# Reading a nanobody interface on a methyltransferase

The target was a type 11 methyltransferase from Bacteroidota, possibly just one domain of it: MIKVFKTNVNHPTDSDYLLEKVLMEKYPGFKINFDLEDCDNILRMEGSDFSTNDVVVLLDSCGFLCEELE

The starting binder was a 121-residue nanobody: QVQLVESGGGLVQAGGSLRLSCTASGYDFTVPSMAWYRQAPGKERELVAAITIVGRIRYADSVKGRFTISRDNTKNTVSLQMDSLKPEDTAVYYCNAKVAFRGEPGVYEFWGQGTQVTVSS

Computed backbone of the complex, before any changes:
């Protein structure tokens, strides 16, 4: 399952920290990356089935906006 | 399971200072957010300060410039430095944490038991 999110994560320091210390810890075995060159600051997640709302809540808890894209 | 342990409360004279500390202990978790709330007798619990895992901070207007929140992500410890204390700051202060567990859905919220802060005239 592949899902893509628009975020306001706009600095490499934040995206690297979220990826290493939050996202990869909560979603072990997933392929996860940010594309900060995109105007929507894209988060891409690929793995077994998961709740996209849980990702939105997780990013909100870290202080970031997150919205699922189609 | 996560436990929050607060310390640092007590009695202090107006204009004085206190430092509160709270540590989240457990395993296989991360703590996206930590915060301090307070509740005075006959009042509702209110946010004092919050800090996210990336260091984004919020303060209640009533404490801006007097209180400083910080966290140590390696120990999952949040601290609240309270300076220029006023009698109106008298309350039970509660540590709050939003916690994400490895491989589990959702984010869970945990509360400490509270520590009393009393500011005398």
């Amino acid at each position: 399952m592949i899902k893509v999110f628009k975020t306001n994560v706009n600095h490499p320091t934040d995206s690297d920290y979220l990826l290493e210390k939050v996202l990869m810890e909560k979603y072990p075995g997933f392929k996860i990356n940010f594309d900060l060159e995109d105007c929507d600051n894209i988060l891409r997640m690929e793995g077994s089935d998961f709740s996209t709302n849980d990702v939105v809540v997780l990013l909100d808890s870290c202080g970031f906006l997150c919205e699922e894209l189609e | 399971q996560v436990q929050l342990v607060e310390s640092g409360g007590g009695l202090v004279q107006a204009g004085g200072s206190l430092r509160l500390s709270c540590t989240a202990s457990g395993y296989d978790f991360t703590v996206p957010s930590m915060a301090w709330y307070r509740q005075a007798p006959g009042k509702e619990r209110e946010l004092v300060a919050a800090i996210t895992i990336v260091g984004r901070i919020r303060y209640a207007d009533s404490v801006k410039g007097r209180f400083t929140i910080s966290r140590d992500n390696t120990k999952n410890t949040v601290s609240l430095q309270m300076d220029s204390l006023k009698p109106e700051d008298t309350a039970v202060y509660y540590c709050n944490a939003k916690v994400a567990f490895r491989g589990e859905p959702g984010v869970y919220e945990f509360w400490g038991q509270g520590t009393q802060v009393t500011v005398s005239s």

The site was mostly helical, including target Tyr17, Leu18, Val22, Glu25 and Lys26 in one stretch and Asp54, Val57, Leu58, Ser61 and Cys62 in another. Loops supplied Pro28, Gly63 and Phe64. Numbering is sequential along each chain, without an antibody scheme. All structures and changes in binding were computed, and none was checked by experiment.

Each trial made replacements in the best design so far and was compared with it. Only gains were carried forward.

## CDR3 and its neighbors

In trial 1, Arg102Pro left predicted binding essentially unchanged. Binder Arg102 had formed a salt bridge with target Glu25 and packed against Pro28, whereas proline only grazed Glu25 and Lys26. Binder Gly103 also lost its backbone hydrogen bond to target Lys26, while binder Thr30 shifted from Glu25 to Val22. The salt bridge seemed dispensable, perhaps because exposed charges are already well satisfied by water.

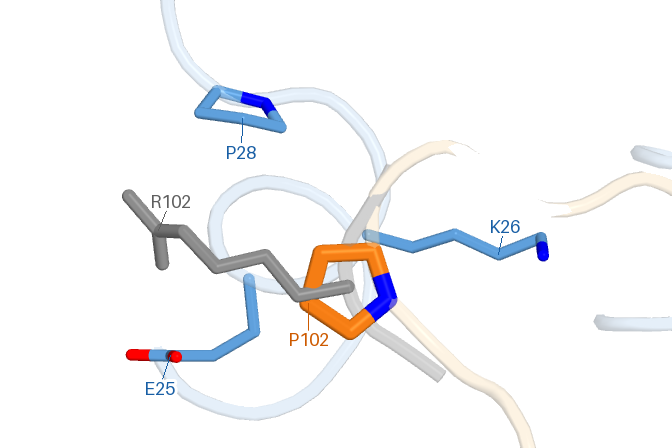
Arg102Pro near target Glu25, Lys26 and Pro28, with the old side chain gray, the new one orange and target residues blue. Dashes in these pictures mark polar contacts in a single prediction; the description keeps to bonds found in a majority of the models.

Trial 2 combined Lys98Gln, Ala100His and Phe101Tyr, for a large predicted loss. The variant could not be placed reliably on the target. Binder Ala100 had rested against target Lys26, so histidine may have crowded that spot, but no replacement was tested separately.

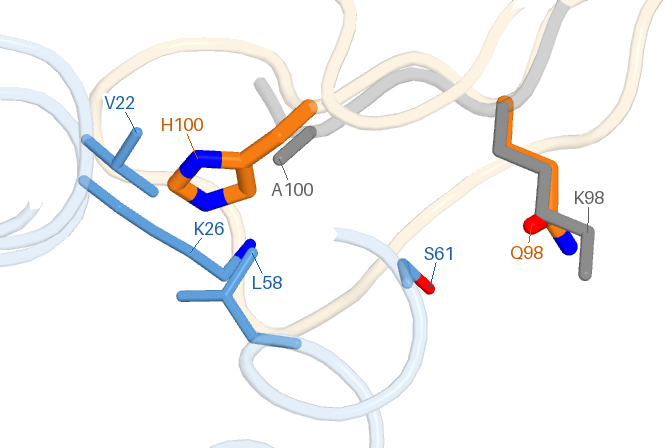
Ala100His and Lys98Gln, overlaid on the earlier pose, with target Val22, Lys26, Leu58 and Ser61.

A predicted loss followed Ser33Thr, Phe101Leu and Glu104Phe in trial 3. Binder Thr33 gained a hydrogen bond to the backbone of target Ser61, and positions 101 and 104 kept their backbone bonds to target Lys26. However, binder Ala100 and Gly103 lost their hold on Lys26, which may have outweighed the new bond.

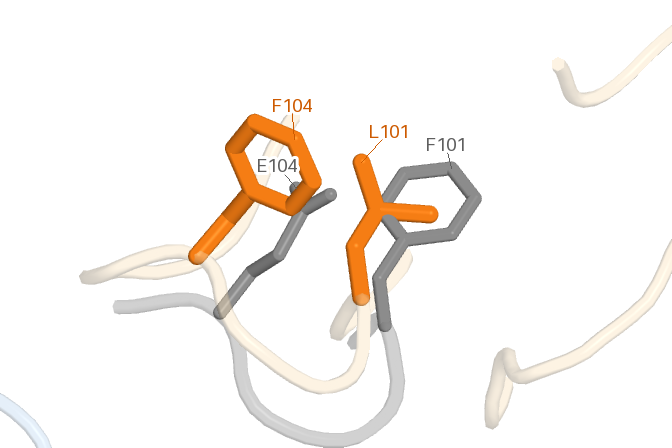
Glu104Phe and Phe101Leu, with no target residue close enough to draw.

Trial 4, Glu104Ile, gave a predicted gain and became the best design so far. Both glutamate and isoleucine bonded to target Lys26 through the binder's backbone, so the contacts did not explain the difference. Removing a negative charge near an acidic target may have helped, or the branched side chain may have steadied CDR3.

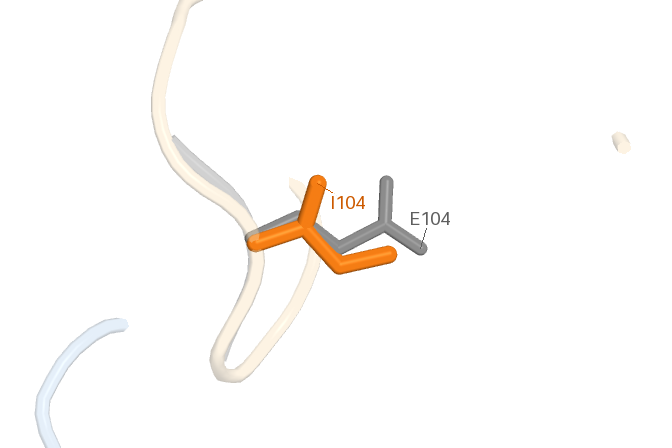
Glu104Ile, with no target residue within drawing range.

Ser33Tyr, Pro105Thr and Val107Ala produced a large predicted loss in trial 5. Binder Val107 had packed against target Val57 and Leu58, but alanine scarcely reached Val57. Positions 33 and 105 touched the target only lightly, before and after. Lost nonpolar packing was one plausible cause, and a looser loop without proline was another.

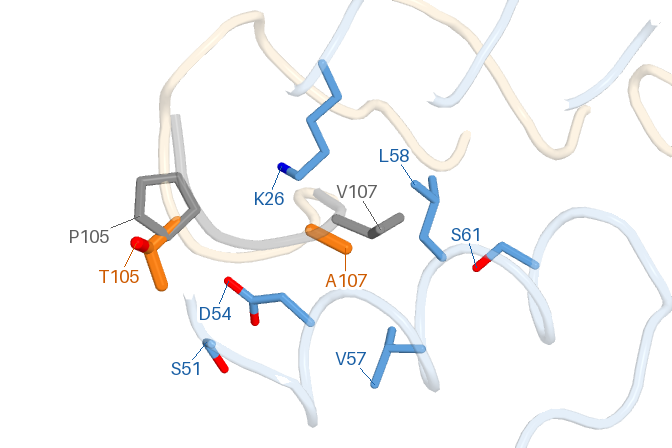
Val107Ala and Pro105Thr with target Lys26, Ser51, Asp54, Val57, Leu58 and Ser61.

Trial 6 made Ser33Leu, Lys98Leu and Ile104Glu, and the result was a predicted loss. Binder Leu98 packed against target Ser61, which lysine had only brushed, but binder Val54 lost contact with target Leu18. Restoring Glu104 undid the gain of trial 4 and probably contributed.

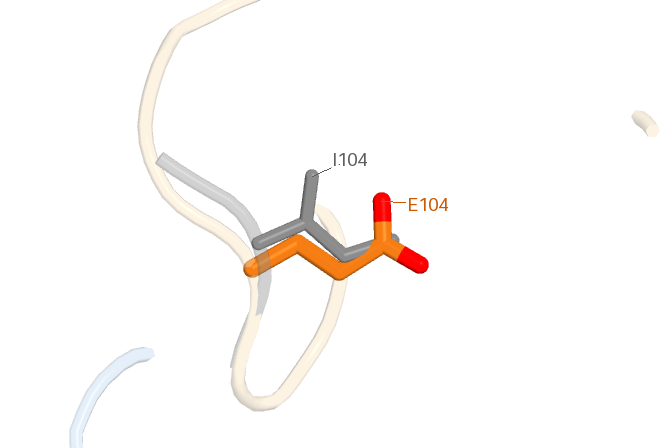
Ile104Glu, with no target residue near enough to show.

In trial 7, Ser33Gln, Ile53Phe and Ala100Tyr brought a large predicted loss. No dependable pose emerged. Binder Ile53 had fitted against target Tyr17, Val22 and Cys62, and binder Ala100 against Lys26. An aromatic ring may have been too bulky at either position.

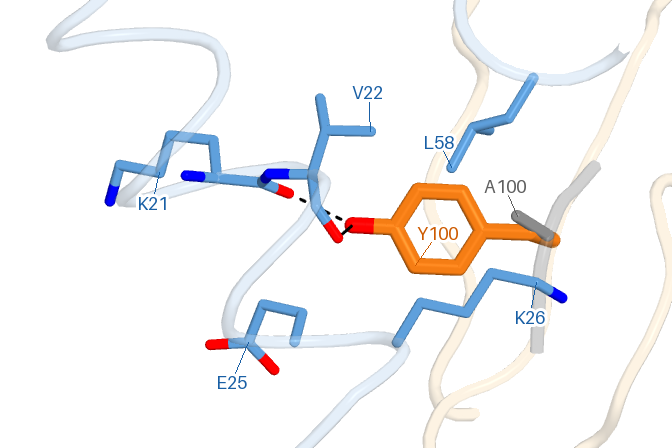
Ala100Tyr with target Lys21, Val22, Glu25, Lys26 and Leu58.

Pro32Ala, Ser33Gly and Gly106Val, in trial 8, also ended in a large predicted loss. The binding arrangement became uncertain. Binder Pro32 had packed against target Ser61 and Cys62, while the backbone of binder Gly106 had bonded to target Lys26 and Asp54. Proline restrains a backbone and glycine permits unusual turns, so these replacements may have reshaped both loops.

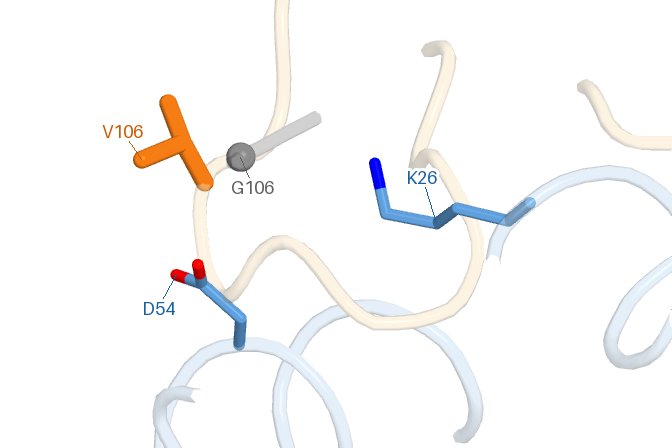
Gly106Val, superimposed on the earlier pose, with target Lys26 and Asp54.

## CDR2 and the surrounding loops

Trial 9 tested Arg56Trp alone and gave a large predicted loss. Binder Arg56 had hydrogen-bonded to the backbone of target Gly63 and lain against Phe64. The variant had no trustworthy pose, but a rigid indole probably could not reproduce arginine's combination of flexible reach and hydrogen-bond donors.

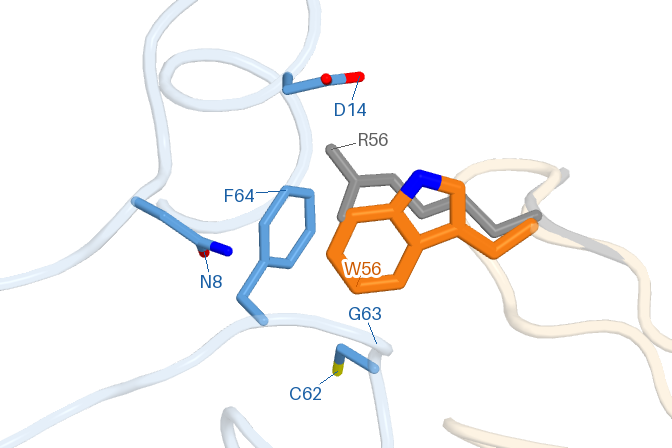
Arg56Trp, overlaid on the earlier pose, with target Asn8, Asp14, Cys62, Gly63 and Phe64.

The predicted loss from Val54Ser in trial 10 was large too. Binder Val54 had packed against target Leu18 and Phe64, and the serine variant could not be positioned with confidence. A small polar side chain was presumably a poor partner for these hydrophobic residues.

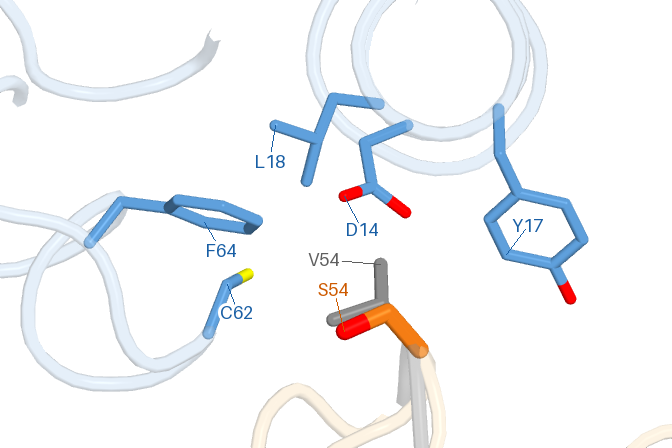
Val54Ser, placed on the earlier pose, with target Asp14, Tyr17, Leu18, Cys62 and Phe64.

Trial 11 joined Asp28Gly, Lys98Asp and Ile104Glu, with a large predicted loss. Again the pose was unresolved. Binder Asp28 had made no steady target contact, and binder Lys98 had only brushed target Ser61. Giving up Ile104 probably cost something, but the contacts did not account for so large a drop.

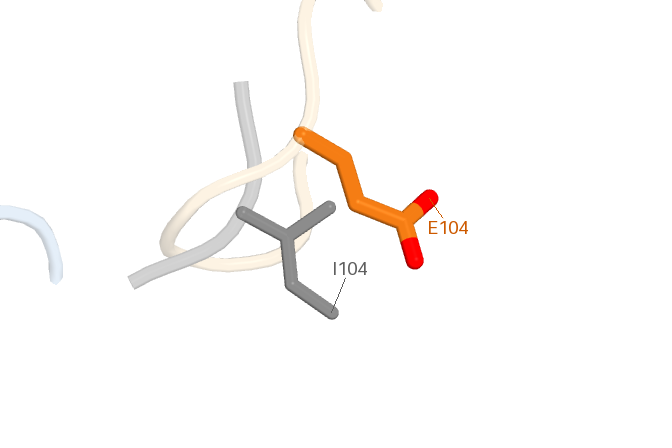
Ile104Glu on the earlier pose, with no target residue close enough to appear.

In trial 12, Ile53Leu caused a large predicted loss. Binder Ile53 had contacted target Tyr17, Val22 and Cys62, whereas the leucine variant found no reliable pose. The two side chains are isomers that branch at different carbons, which suggested that shape mattered here beyond hydrophobicity.

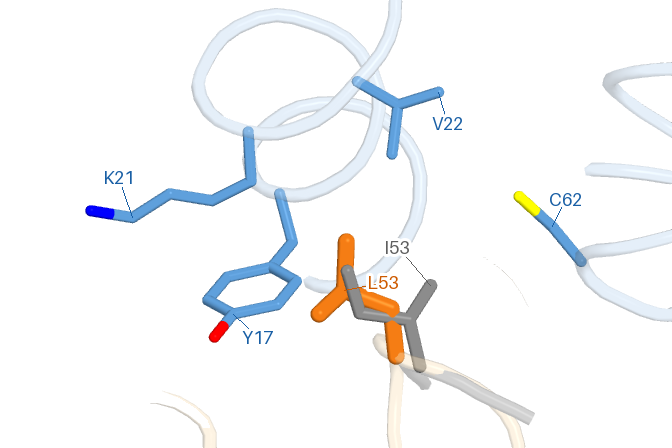
Ile53Leu with target Tyr17, Lys21, Val22 and Cys62.

## The loops along the two helical stretches

Thr30Ile, Arg102Pro and Gly103Gln gave a predicted gain in trial 13, and all three were carried forward. In CDR1, binder Thr30 had packed only against target Glu25, while isoleucine also reached Val22 and Lys26. Binder Pro102 lay against Glu25, and binder Gln103 took over arginine's contact with target Pro28 while keeping the backbone bond to Lys26. Binder Gly106 lost its bond to target Asp54. Broader packing plausibly explained the gain, though no single replacement could be credited, and Arg102Pro alone had been neutral.

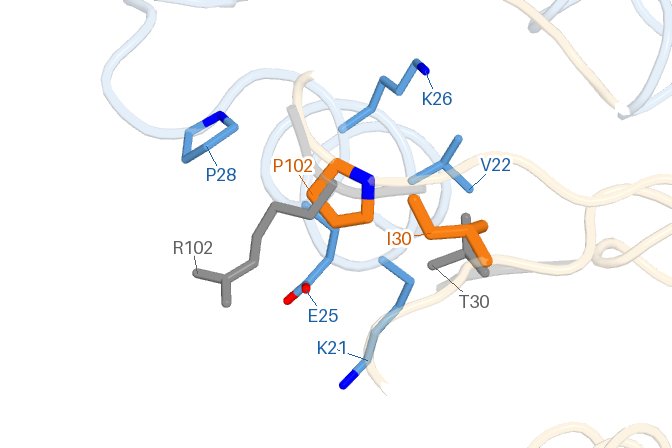
Thr30Ile and Arg102Pro with target Lys21, Val22, Glu25, Lys26 and Pro28.

Trial 14 added Lys98Asp, Val107Leu and Glu109Gln, a predicted gain that became the best design so far. Binder Asp98 hydrogen-bonded to and packed against target Ser61, which lysine had hardly reached. Binder Leu107 kept contact with target Val57 but not Leu58, binder Gly106 regained its bond to target Asp54, and position 109 still made no steady contact. The new hydrogen bonds may have driven the gain. Asp98 had also appeared in trial 11, a reminder that a group's outcome cannot be assigned to each member.

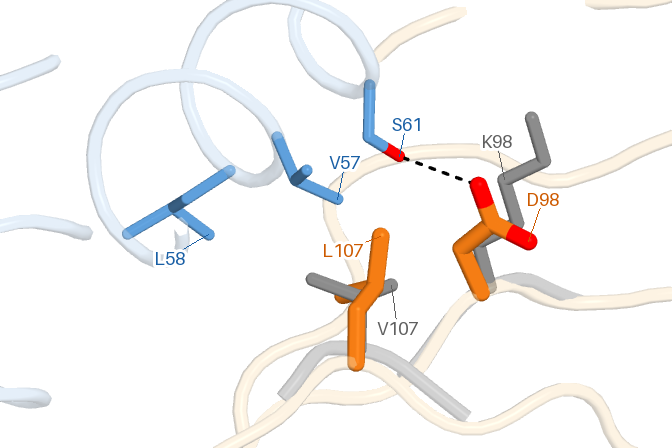
Val107Leu and Lys98Asp with target Val57, Leu58 and Ser61.

With Val54Ile, Phe101Tyr and Gly106Glu, trial 15 showed a large predicted loss. Binder Ile54 extended its packing from target Phe64 to Tyr17 and Leu18, and binder Tyr101 kept the backbone bond to Lys26. However, binder Glu106 lost the bond to target Asp54, and binder Asp98 no longer packed against Ser61. Placing one carboxylate near another, at a position that may need glycine's flexibility, could have outweighed the added packing.

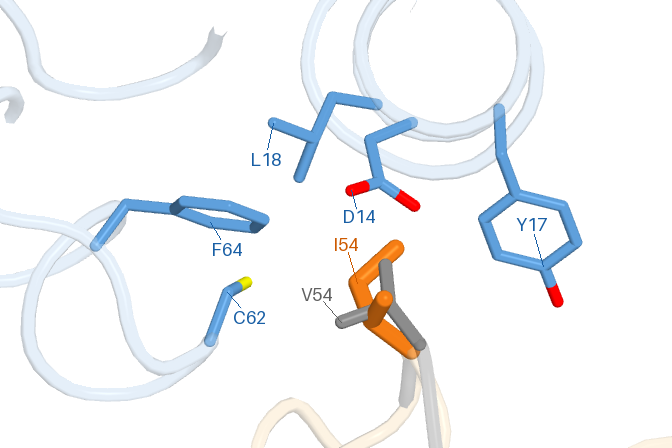
Val54Ile with target Asp14, Tyr17, Leu18, Cys62 and Phe64.

Trial 16, Arg56Ser with Ile104Leu and Pro105Gly, was a large predicted loss. No credible pose remained. Serine was probably too short to replace binder Arg56 against target Gly63 and Phe64, consistent with trial 9, although the two CDR3 replacements may also have loosened that loop.

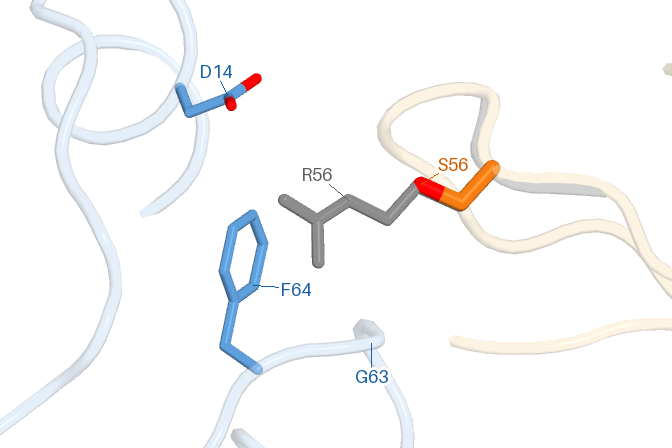
Arg56Ser, overlaid on the earlier pose, with target Asp14, Gly63 and Phe64.

In trial 17, Ile30Thr, Ser33Thr and Asp98Asn led to a large predicted loss. Binder Thr30 kept only target Val22 of isoleucine's three partners, binder Asn98 lost the hydrogen bond to target Ser61, and binder Pro102 came away from Glu25. Binder Thr33 again bonded to the Ser61 backbone, apparently without compensating.

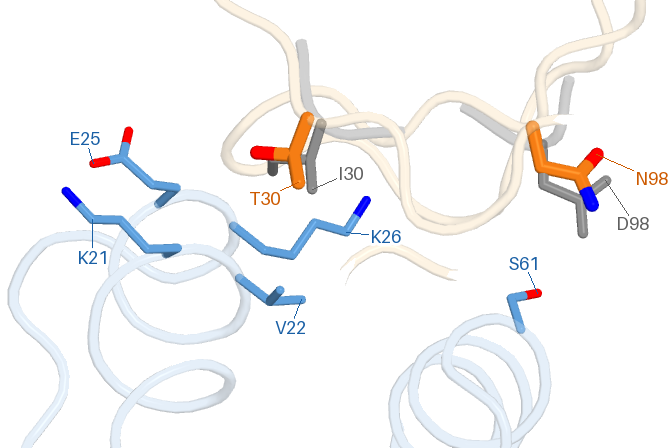
Ile30Thr and Asp98Asn with target Lys21, Val22, Glu25, Lys26 and Ser61.

## The whole interface

The best design overall came from trial 14 and carried Thr30Ile, Lys98Asp, Arg102Pro, Gly103Gln, Glu104Ile, Val107Leu and Glu109Gln. It showed a large predicted gain over the start, with a confidently modelled interface.

Its sequence was: QVQLVESGGGLVQAGGSLRLSCTASGYDFIVPSMAWYRQAPGKERELVAAITIVGRIRYADSVKGRFTISRDNTKNTVSLQMDSLKPEDTAVYYCNADVAFPQIPGLYQFWGQGTQVTVSS

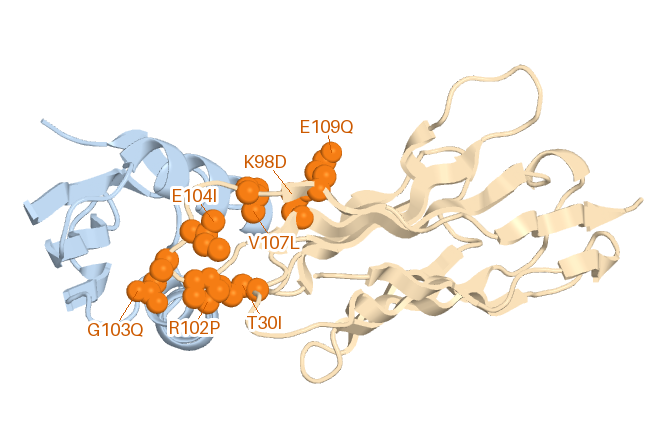
The final complex, target pale blue and binder pale orange, with side chains that differ from the start as orange spheres.

The predictions favored keeping the binder's CDR2 intact: Ile53 against target Tyr17, Val22 and Cys62, a small hydrophobic Val54 against Phe64, and Arg56 reaching the Gly63 backbone. Binder Pro32, Thr52 and framework Asn73 also made contacts, but were never tested individually.

In CDR3, they favored backbone hydrogen bonds to target Lys26 and Asp54, with isoleucine over glutamate at binder position 104. With support only from grouped replacements, they also favored nonpolar Ile30 along target Val22, Glu25 and Lys26, the binder's Pro102 and Gln103 against Glu25 and Pro28, Asp98 as a hydrogen-bond partner for Ser61, and valine or leucine at 107 against Val57.

The clearest replacements to avoid were leucine at binder position 53, serine at 54 and tryptophan at 56. Less certainly, the predictions disfavored bulky rings at 100 and replacing Ser33, Phe101, Pro105 or Gly106, since every variant that did so had a predicted loss.